Q: The target is a transcription factor zinc-finger domain-containing protein from Burkholderiales.

Target sequence: MSCRPCADAEANPLTGSIGFEDKCDGCAARSLAHSPLYFVAARSGALTPAYRDALQSRFGRAWKSAHEQVKAWAQRIDHARRKS

Starting minibinder: SKDKRALRLFKREQRKALRQLRKFFKSLKKKGKLSPKMVRNIFNAIRDWFNSKMKMYLKYVKSKKIRKKIRKMNKKIIKKAEKVAKKFEKLVQ

The two are predicted to dock like this:
């Protein structure tokens, strides 16, 4: 945990989508994970190797963390749909 | 207040998401990667994103008036996203 926005996001996941600033790799990862394009690409099957390479180049270490967050988010959505 | 600030951020995120959706469709179409099935998959995914974001904001926002606005705005943006998807579906058929 290298900055205050990351600590706040761990305490309340919603804060990651409110007024975000790029302060560190963790902040960048949350910004990517809450991005509609990344979520949509990953979930729709449109995450091409070229798009993935561009994201990895731009976000570096943060890309892996963002990918894991999107997977967890998708799992929560799928779980909620099964219960409805 | 916190609730009004959350509403402003929600509006901003929705408008940004719709702009990005249009650009995403255009990019995939230009690369020859957009099919009717992919258009439907992308719409379903962004509908899930909009609904999930709304639910996150509704857990945060306490004002009944602002919560009602958030729900109405979410329905409206999903309809707009559906129109965008239908346009691109026709373009690639």
């Amino acid at each position: 945990m290298s900055c205050r926005p990351c600590a706040d996001a761990e305490a309340n996941p919603l804060t990651g989508s409110i007024g975000f600033e790029d302060k560190c790799d963790g902040c960048a990862a949350r910004s990517l994970a809450h991005s509609p394009l990344y979520f949509v690409a990953a979930r729709s099957g449109a995450l091409t190797p070229a798009y993935r390479d561009a994201l990895q180049s731009r976000f570096g270490r943060a890309w892996k963390s963002a990918h894991e967050q999107v997977k967890a988010w998708a799992q929560r959505i799928d779980h909620a749909r099964r219960k409805s | 207040s916190k609730d009004k600030r959350a509403l402003r951020l929600f509006k901003r995120e929705q408008r940004k998401a719709l702009r990005q959706l249009r650009k995403f469709f255009k990019s995939l179409k230009k690369k020859g990667k957009l099919s009717p099935k992919m258009v439907r998959n992308i719409f379903n995914a962004i509908r899930d994103w909009f609904n999930s974001k709304m639910k996150m904001y509704l857990k945060y926002v306490k004002s009944k008036k602002i919560r009602k606005k958030i729900r109405k705005m979410n329905k409206k943006i999903i309809k707009k996203a559906e129109k965008v998807a239908k346009k691109f579906e026709k373009l690639v058929q």

A: Every structure and binding outcome here is computed, not measured.

Q: Would phenylalanine in place of the binder's Gln20, methionine in place of Ala45 and leucine in place of Ile46 be a gain or a loss?

A: A predicted loss. Originally, Gln20 rests on target Pro36 and Leu37, Ala45 on target Val40 and Arg43, and Ile46 on that same valine. The variant has no reliable pose; added bulk may crowd this patch.

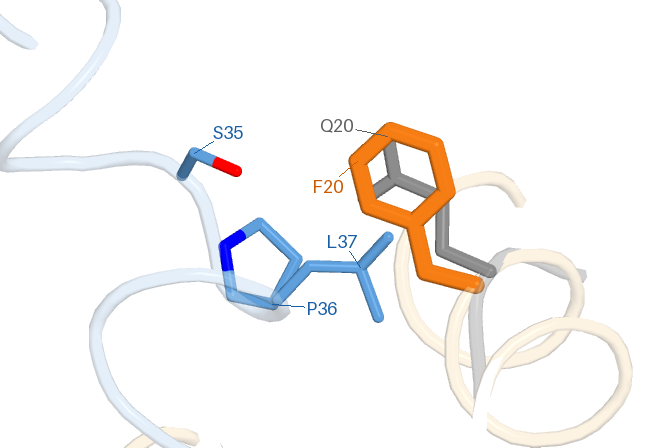
Phenylalanine in place of Gln20, overlaid on the earlier pose, with the old side chain gray, the new orange, and target Ser35, Pro36 and Leu37 blue. Each close-up shows one of several predicted models, with close polar atoms joined by dashes; only those that persist from model to model count as bonds in the text.

Q: Should I prioritize aspartate in place of Ile42?

A: No, predicted binding falls. Ile42 lies against target Val40, and with aspartate no dependable complex emerges. A charge probably pays too much to shed its water beside valine.

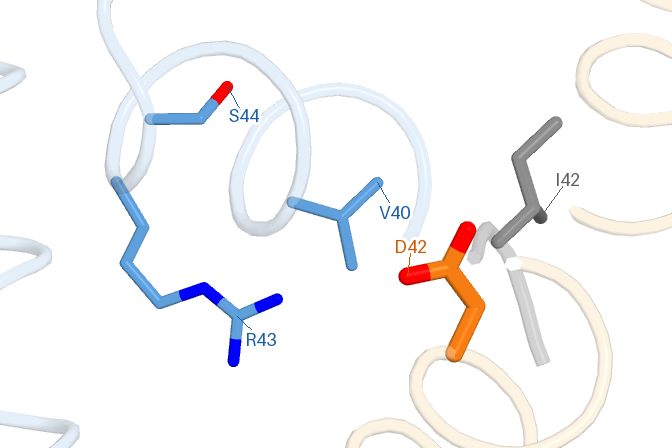
Aspartate in place of Ile42, near target Val40, Arg43 and Ser44.

Q: Does aspartate in place of Glu13, with glutamate in place of Asp48, improve binding?

A: No, modelled binding is worse. Glu13 only grazes target Ser17, while Asp48 forms salt bridges with target Arg43 and Arg81. The pose becomes uncertain despite unchanged charges, so side-chain length may matter.

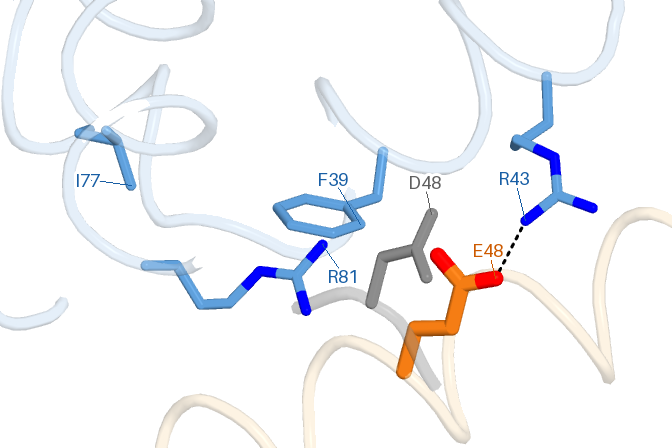
Glutamate in place of Asp48, near target Arg43 and Arg81.

Q: Assess leucine in place of Phe24, glycine in place of Asp48 and leucine in place of Met56.

A: A large affinity loss is expected. Phe24 covers target Leu37, Val40, Ala41 and Ala46, Met56 meets target Trp73, and glycine cannot keep Asp48's salt bridges. No trustworthy pose remains to show which matters most.

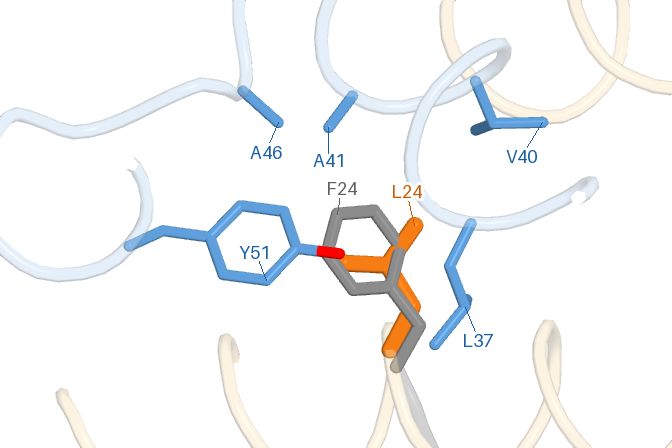
Leucine in place of Phe24, overlaid on the earlier pose near target Leu37 and Val40.

Q: Gain or loss for glutamine in place of Glu13, glutamate in place of Phe24 and alanine in place of Val84?

A: A computed loss, with no settled pose. Glu13 scarcely reaches the target and Val84 has no steady contact, so I suspect the charge entering Phe24's nonpolar site.

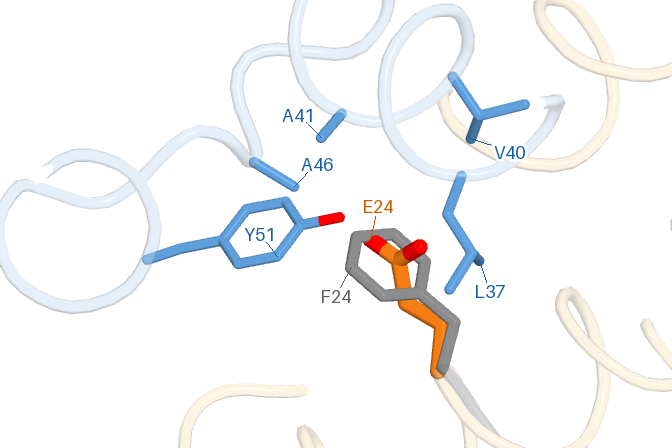
Glutamate in place of Phe24, overlaid on the earlier pose near target Leu37 and Val40.

Q: Is histidine in place of Leu9 worth prioritizing?

A: Not particularly; predicted binding stays about the same. Leu9 touches target Ile18 and histidine makes no lasting contact, suggesting this interaction is dispensable. Leucine stays.

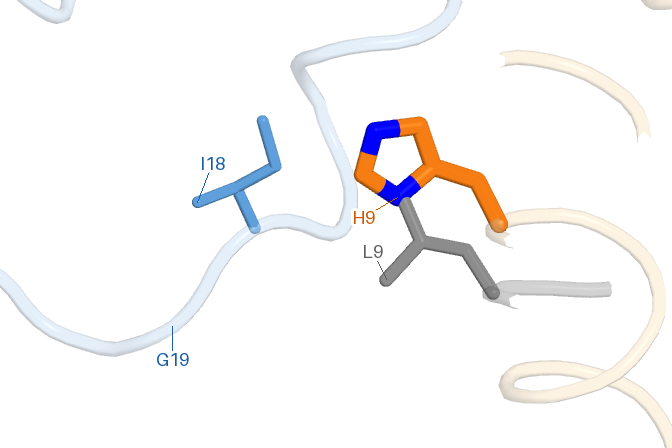
Histidine in place of Leu9, near target Ile18 and Gly19.

Q: Does aspartate in place of Ile46, with valine in place of Ser52, help?

A: No, predicted binding drops and the placement is unclear. Aspartate puts charge where Ile46 meets target Val40, and valine cannot make Ser52's hydrogen bond to target Trp73. Either could be responsible.

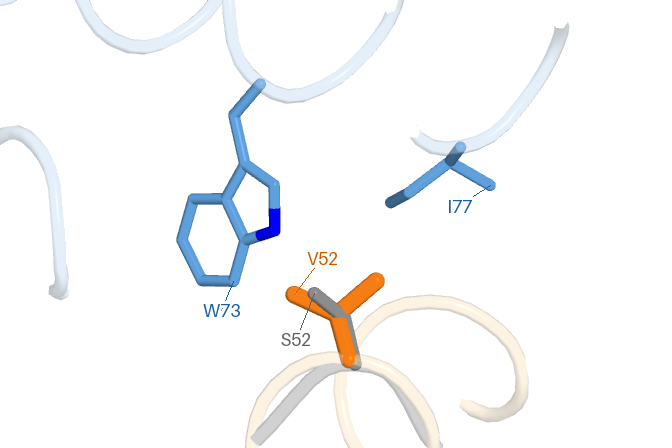
Valine in place of Ser52, overlaid on the earlier pose near target Trp73 and Ile77.

Q: Assess lysine in place of Ala17 with tryptophan in place of Phe24.

A: Affinity is expected to fall sharply. Ala17 sits against target Pro36, beside the patch Phe24 covers. Both replacements are larger and may not fit, though there is no reliable pose to confirm it.

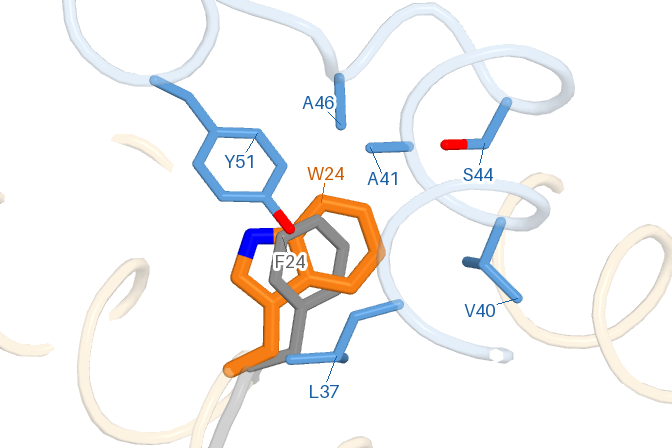
Tryptophan in place of Phe24, overlaid on the earlier pose near target Leu37 and Val40.

Q: Would phenylalanine in place of Arg5, glutamate in place of Lys55 and arginine in place of Lys72 be a gain or a loss?

A: A predicted gain, and this variant becomes the parent sequence. None of these positions steadily touches the target before or after, although Asp48 gains contact with target Phe39. The contacts leave the improvement largely unexplained.

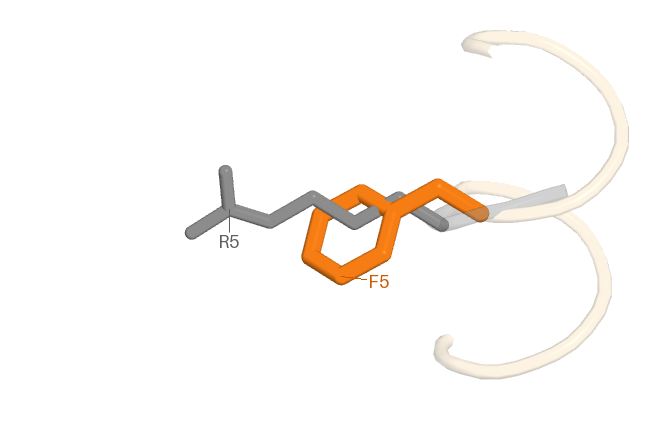
Phenylalanine in place of Arg5, with no target residue close enough to draw.

Q: Should I prioritize glutamine in place of Ala6, tyrosine in place of Phe24 and valine in place of Leu28?

A: No, modelled binding falls steeply, without a credible pose. Ala6 and Leu28 merely brush target Leu14 and Ala46, respectively. Tyrosine's hydroxyl may suit Phe24's nonpolar surroundings poorly, but its effect is not isolated.

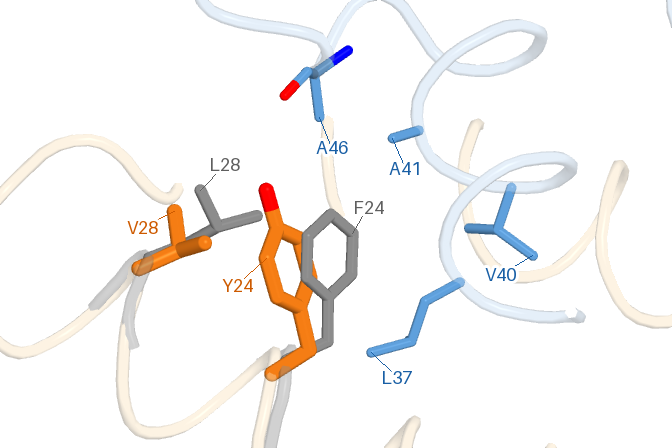
Tyrosine in place of Phe24 and valine in place of Leu28, overlaid on the earlier pose near target Val40 and Ala46.

Q: Does tryptophan in place of Leu28, with tyrosine in place of Asp48, strengthen binding?

A: No, it is predicted to be far worse. Asp48 pairs with target Arg43 and Arg81 and touches target Phe39 and Ile77. Tyrosine removes that charge, and either new ring could crowd the interface, but the geometry is unresolved.

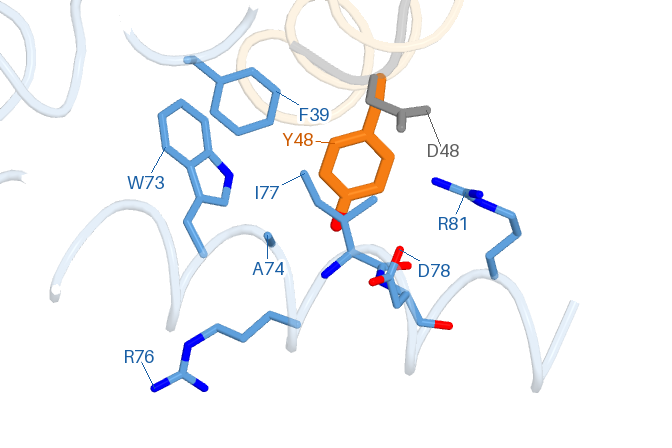
Tyrosine in place of Asp48, overlaid on the earlier pose near target Phe39, Ile77 and Arg81.

Q: Assess methionine in place of Phe24 with tryptophan in place of Lys53.

A: It is expected to lose affinity. The variant gives up both the ring against target Leu37 and Val40 and the lysine that hydrogen-bonds to target His34, and finds no convincing pose.

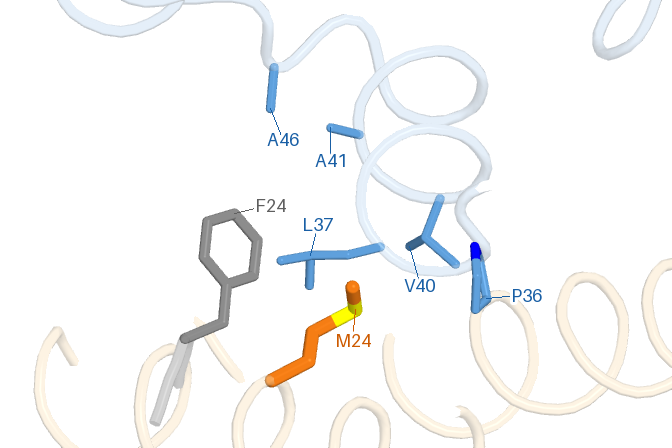
Methionine in place of Phe24, near target Leu37 and Val40.

Q: Is glycine in place of Ser52 a gain or a loss?

A: A computed gain, so it joins the parent sequence. Serine's hydrogen bond to target Trp73 disappears, and glycine only skims target Ile77, Ala80 and Arg81. Elsewhere, Phe24 trades target Ala41 and Ala46 for target Leu47, which Leu28 also reaches, and Ile42 shifts from target Ser44 to Ala46. Removing the side chain may let the helices settle better.

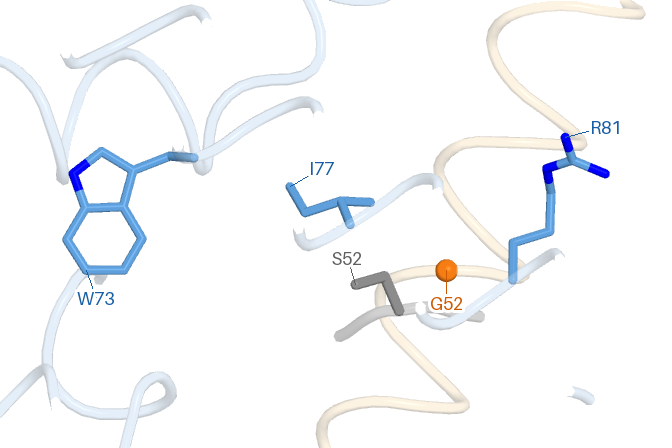
Glycine in place of Ser52, near target Trp73, Ile77 and Arg81.

Q: Should I prioritize tyrosine in place of Asp48, methionine in place of Tyr57 and leucine in place of Tyr60?

A: No, predicted binding falls a long way, leaving the pose in doubt. Both original tyrosines lean on target Leu14, and Tyr60 also on target Pro13. Losing those rings may compound the loss of Asp48's salt bridges.

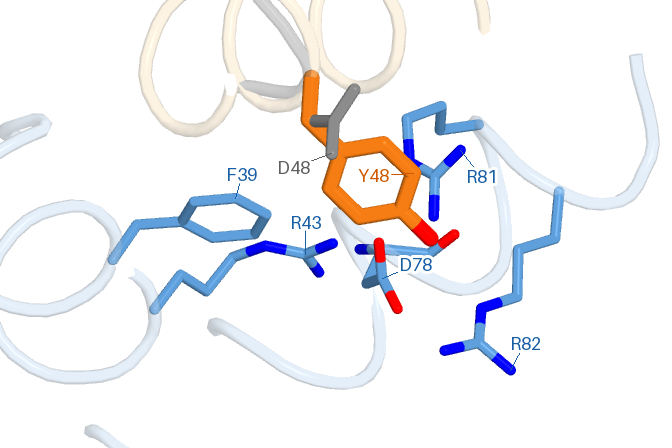
Tyrosine in place of Asp48, overlaid on the earlier pose near target Arg43 and Arg81.

Q: Does arginine in place of Lys16, with methionine in place of Ile46, improve binding?

A: Yes, modelled binding goes up, and both enter the parent sequence. Arg16 reaches target Ile18, whereas lysine has no steady partner. Met46 keeps isoleucine's contacts with target Pro36 and Val40, perhaps fitting them more flexibly. Neither can be credited alone.

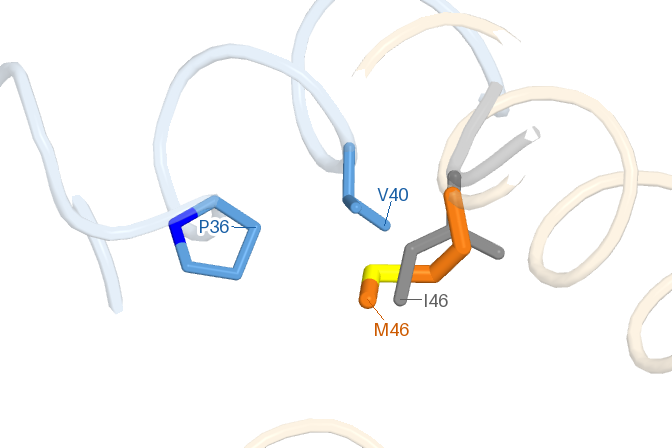
Methionine in place of Ile46, near target Pro36 and Val40.

Q: Assess leucine in place of Phe24 by itself.

A: A large affinity loss is predicted. Phe24 spans target Pro36, Leu37, Val40 and Leu47, while leucine hardly reaches that valine. Leu28 also loses target Leu47, though Ala45 gains target Arg43. Being nonpolar seems insufficient without the ring's reach.

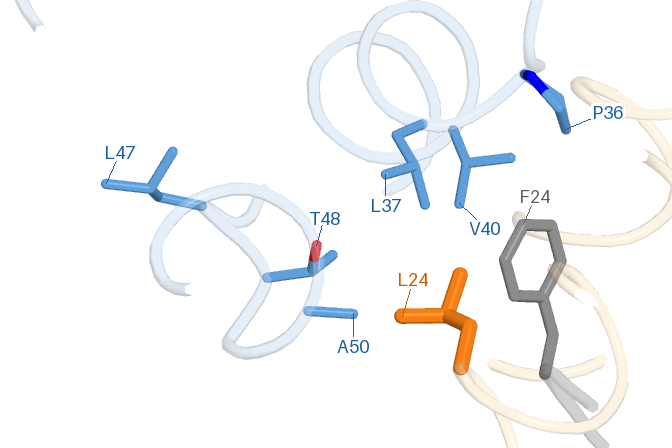
Leucine in place of Phe24, near target Pro36, Leu37, Val40 and Leu47.

Q: Gain or loss for valine in place of Gln20?

A: A predicted loss. Valine keeps contact with target Pro36 and adds target Leu37, but forfeits glutamine's hydrogen bond to target Ser35. Phe24 also slips off target Pro36, and Ile42 off target Ala46. The hydrogen bond may help align this patch.

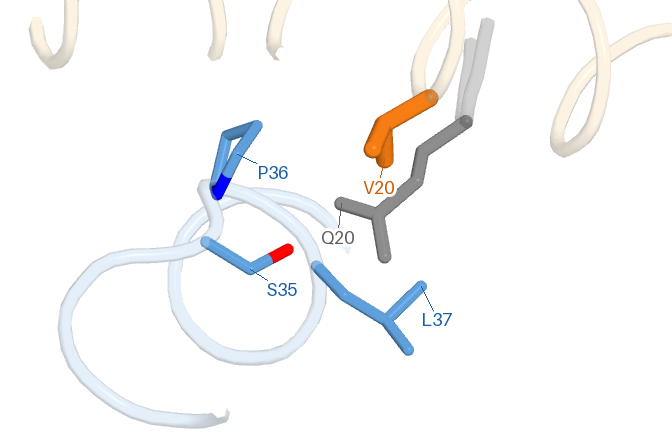
Valine in place of Gln20, near target Ser35, Pro36 and Leu37.

Q: Should I prioritize valine in place of Gln20 together with serine in place of Met54?

A: No, computed binding falls below the parent sequence's. Position 54 has no stable target contact either way. The bond to target Ser35 is again missing, and a new one from Arg16 to the backbone of target Ser31 apparently cannot compensate.

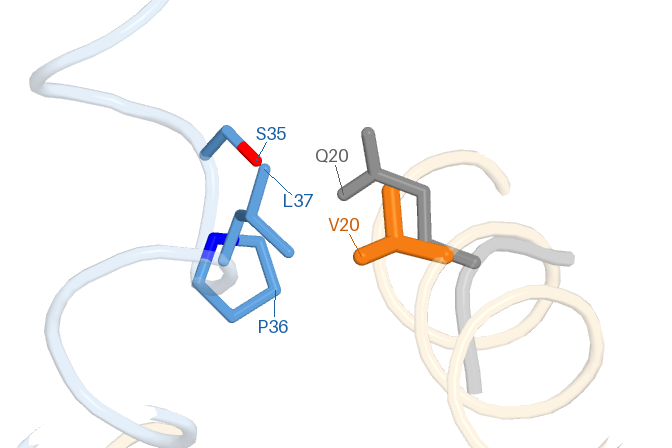
Valine in place of Gln20 in this double variant, near target Ser35, Pro36 and Leu37.

Q: Does arginine in place of Phe24 make binding better?

A: No, it is predicted to be much worse. Of the ring's partners, arginine keeps only target Leu37, and Gln20, Leu28 and Met38 lose packing too, although Met56 gains target Pro13. Charge probably suits this nonpolar surface poorly.

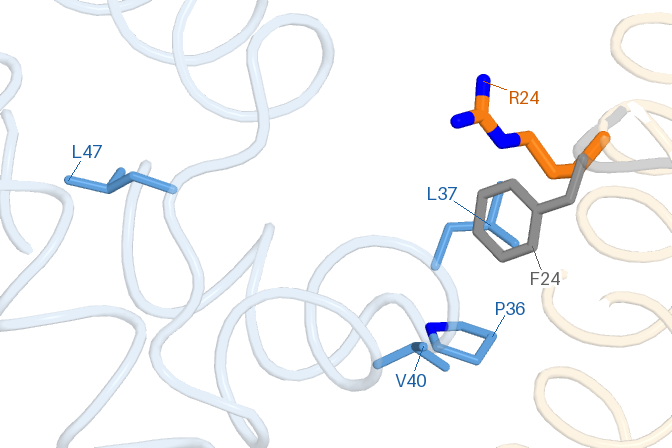
Arginine in place of Phe24, near target Pro36, Leu37, Val40 and Leu47.

Q: Which design is best overall, and what does this target want?

A: The best carries Phe5, Arg16, Met46, Gly52, Glu55 and Arg72, and is predicted to bind far better than the start, with a confidently modelled interface.

Its sequence: SKDKFALRLFKREQRRALRQLRKFFKSLKKKGKLSPKMVRNIFNAMRDWFNGKMEMYLKYVKSKKIRKKIRRMNKKIIKKAEKVAKKFEKLVQ

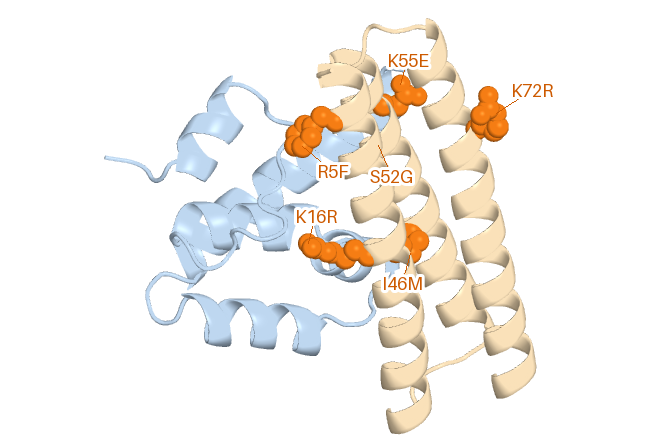
The final complex, with the target pale blue, the binder pale orange and side chains differing from the start as orange spheres.

A: The predictions favor nonpolar cover over target Pro36, Leu37, Val40 and Leu47, supplied by the binder's Phe24, Leu28, Ile42 and Met46. They also favor Gln20 hydrogen-bonding to target Ser35, glycine at binder position 52, and Asp48 pairing with target Arg43 and Arg81, although that aspartate is only ever replaced alongside other residues.

The modelled interface continues with binder Trp49 against target Pro36 and Phe39, Lys53 bonded to target His34, Glu55 bonded to target Ser84, Met56 on target Trp73, and Tyr57 and Tyr60 on target Leu14; their individual contributions are untested.

The predictions argue against aspartate at binder position 42, valine at 20 and, above all, replacing Phe24, where leucine or arginine alone is very costly.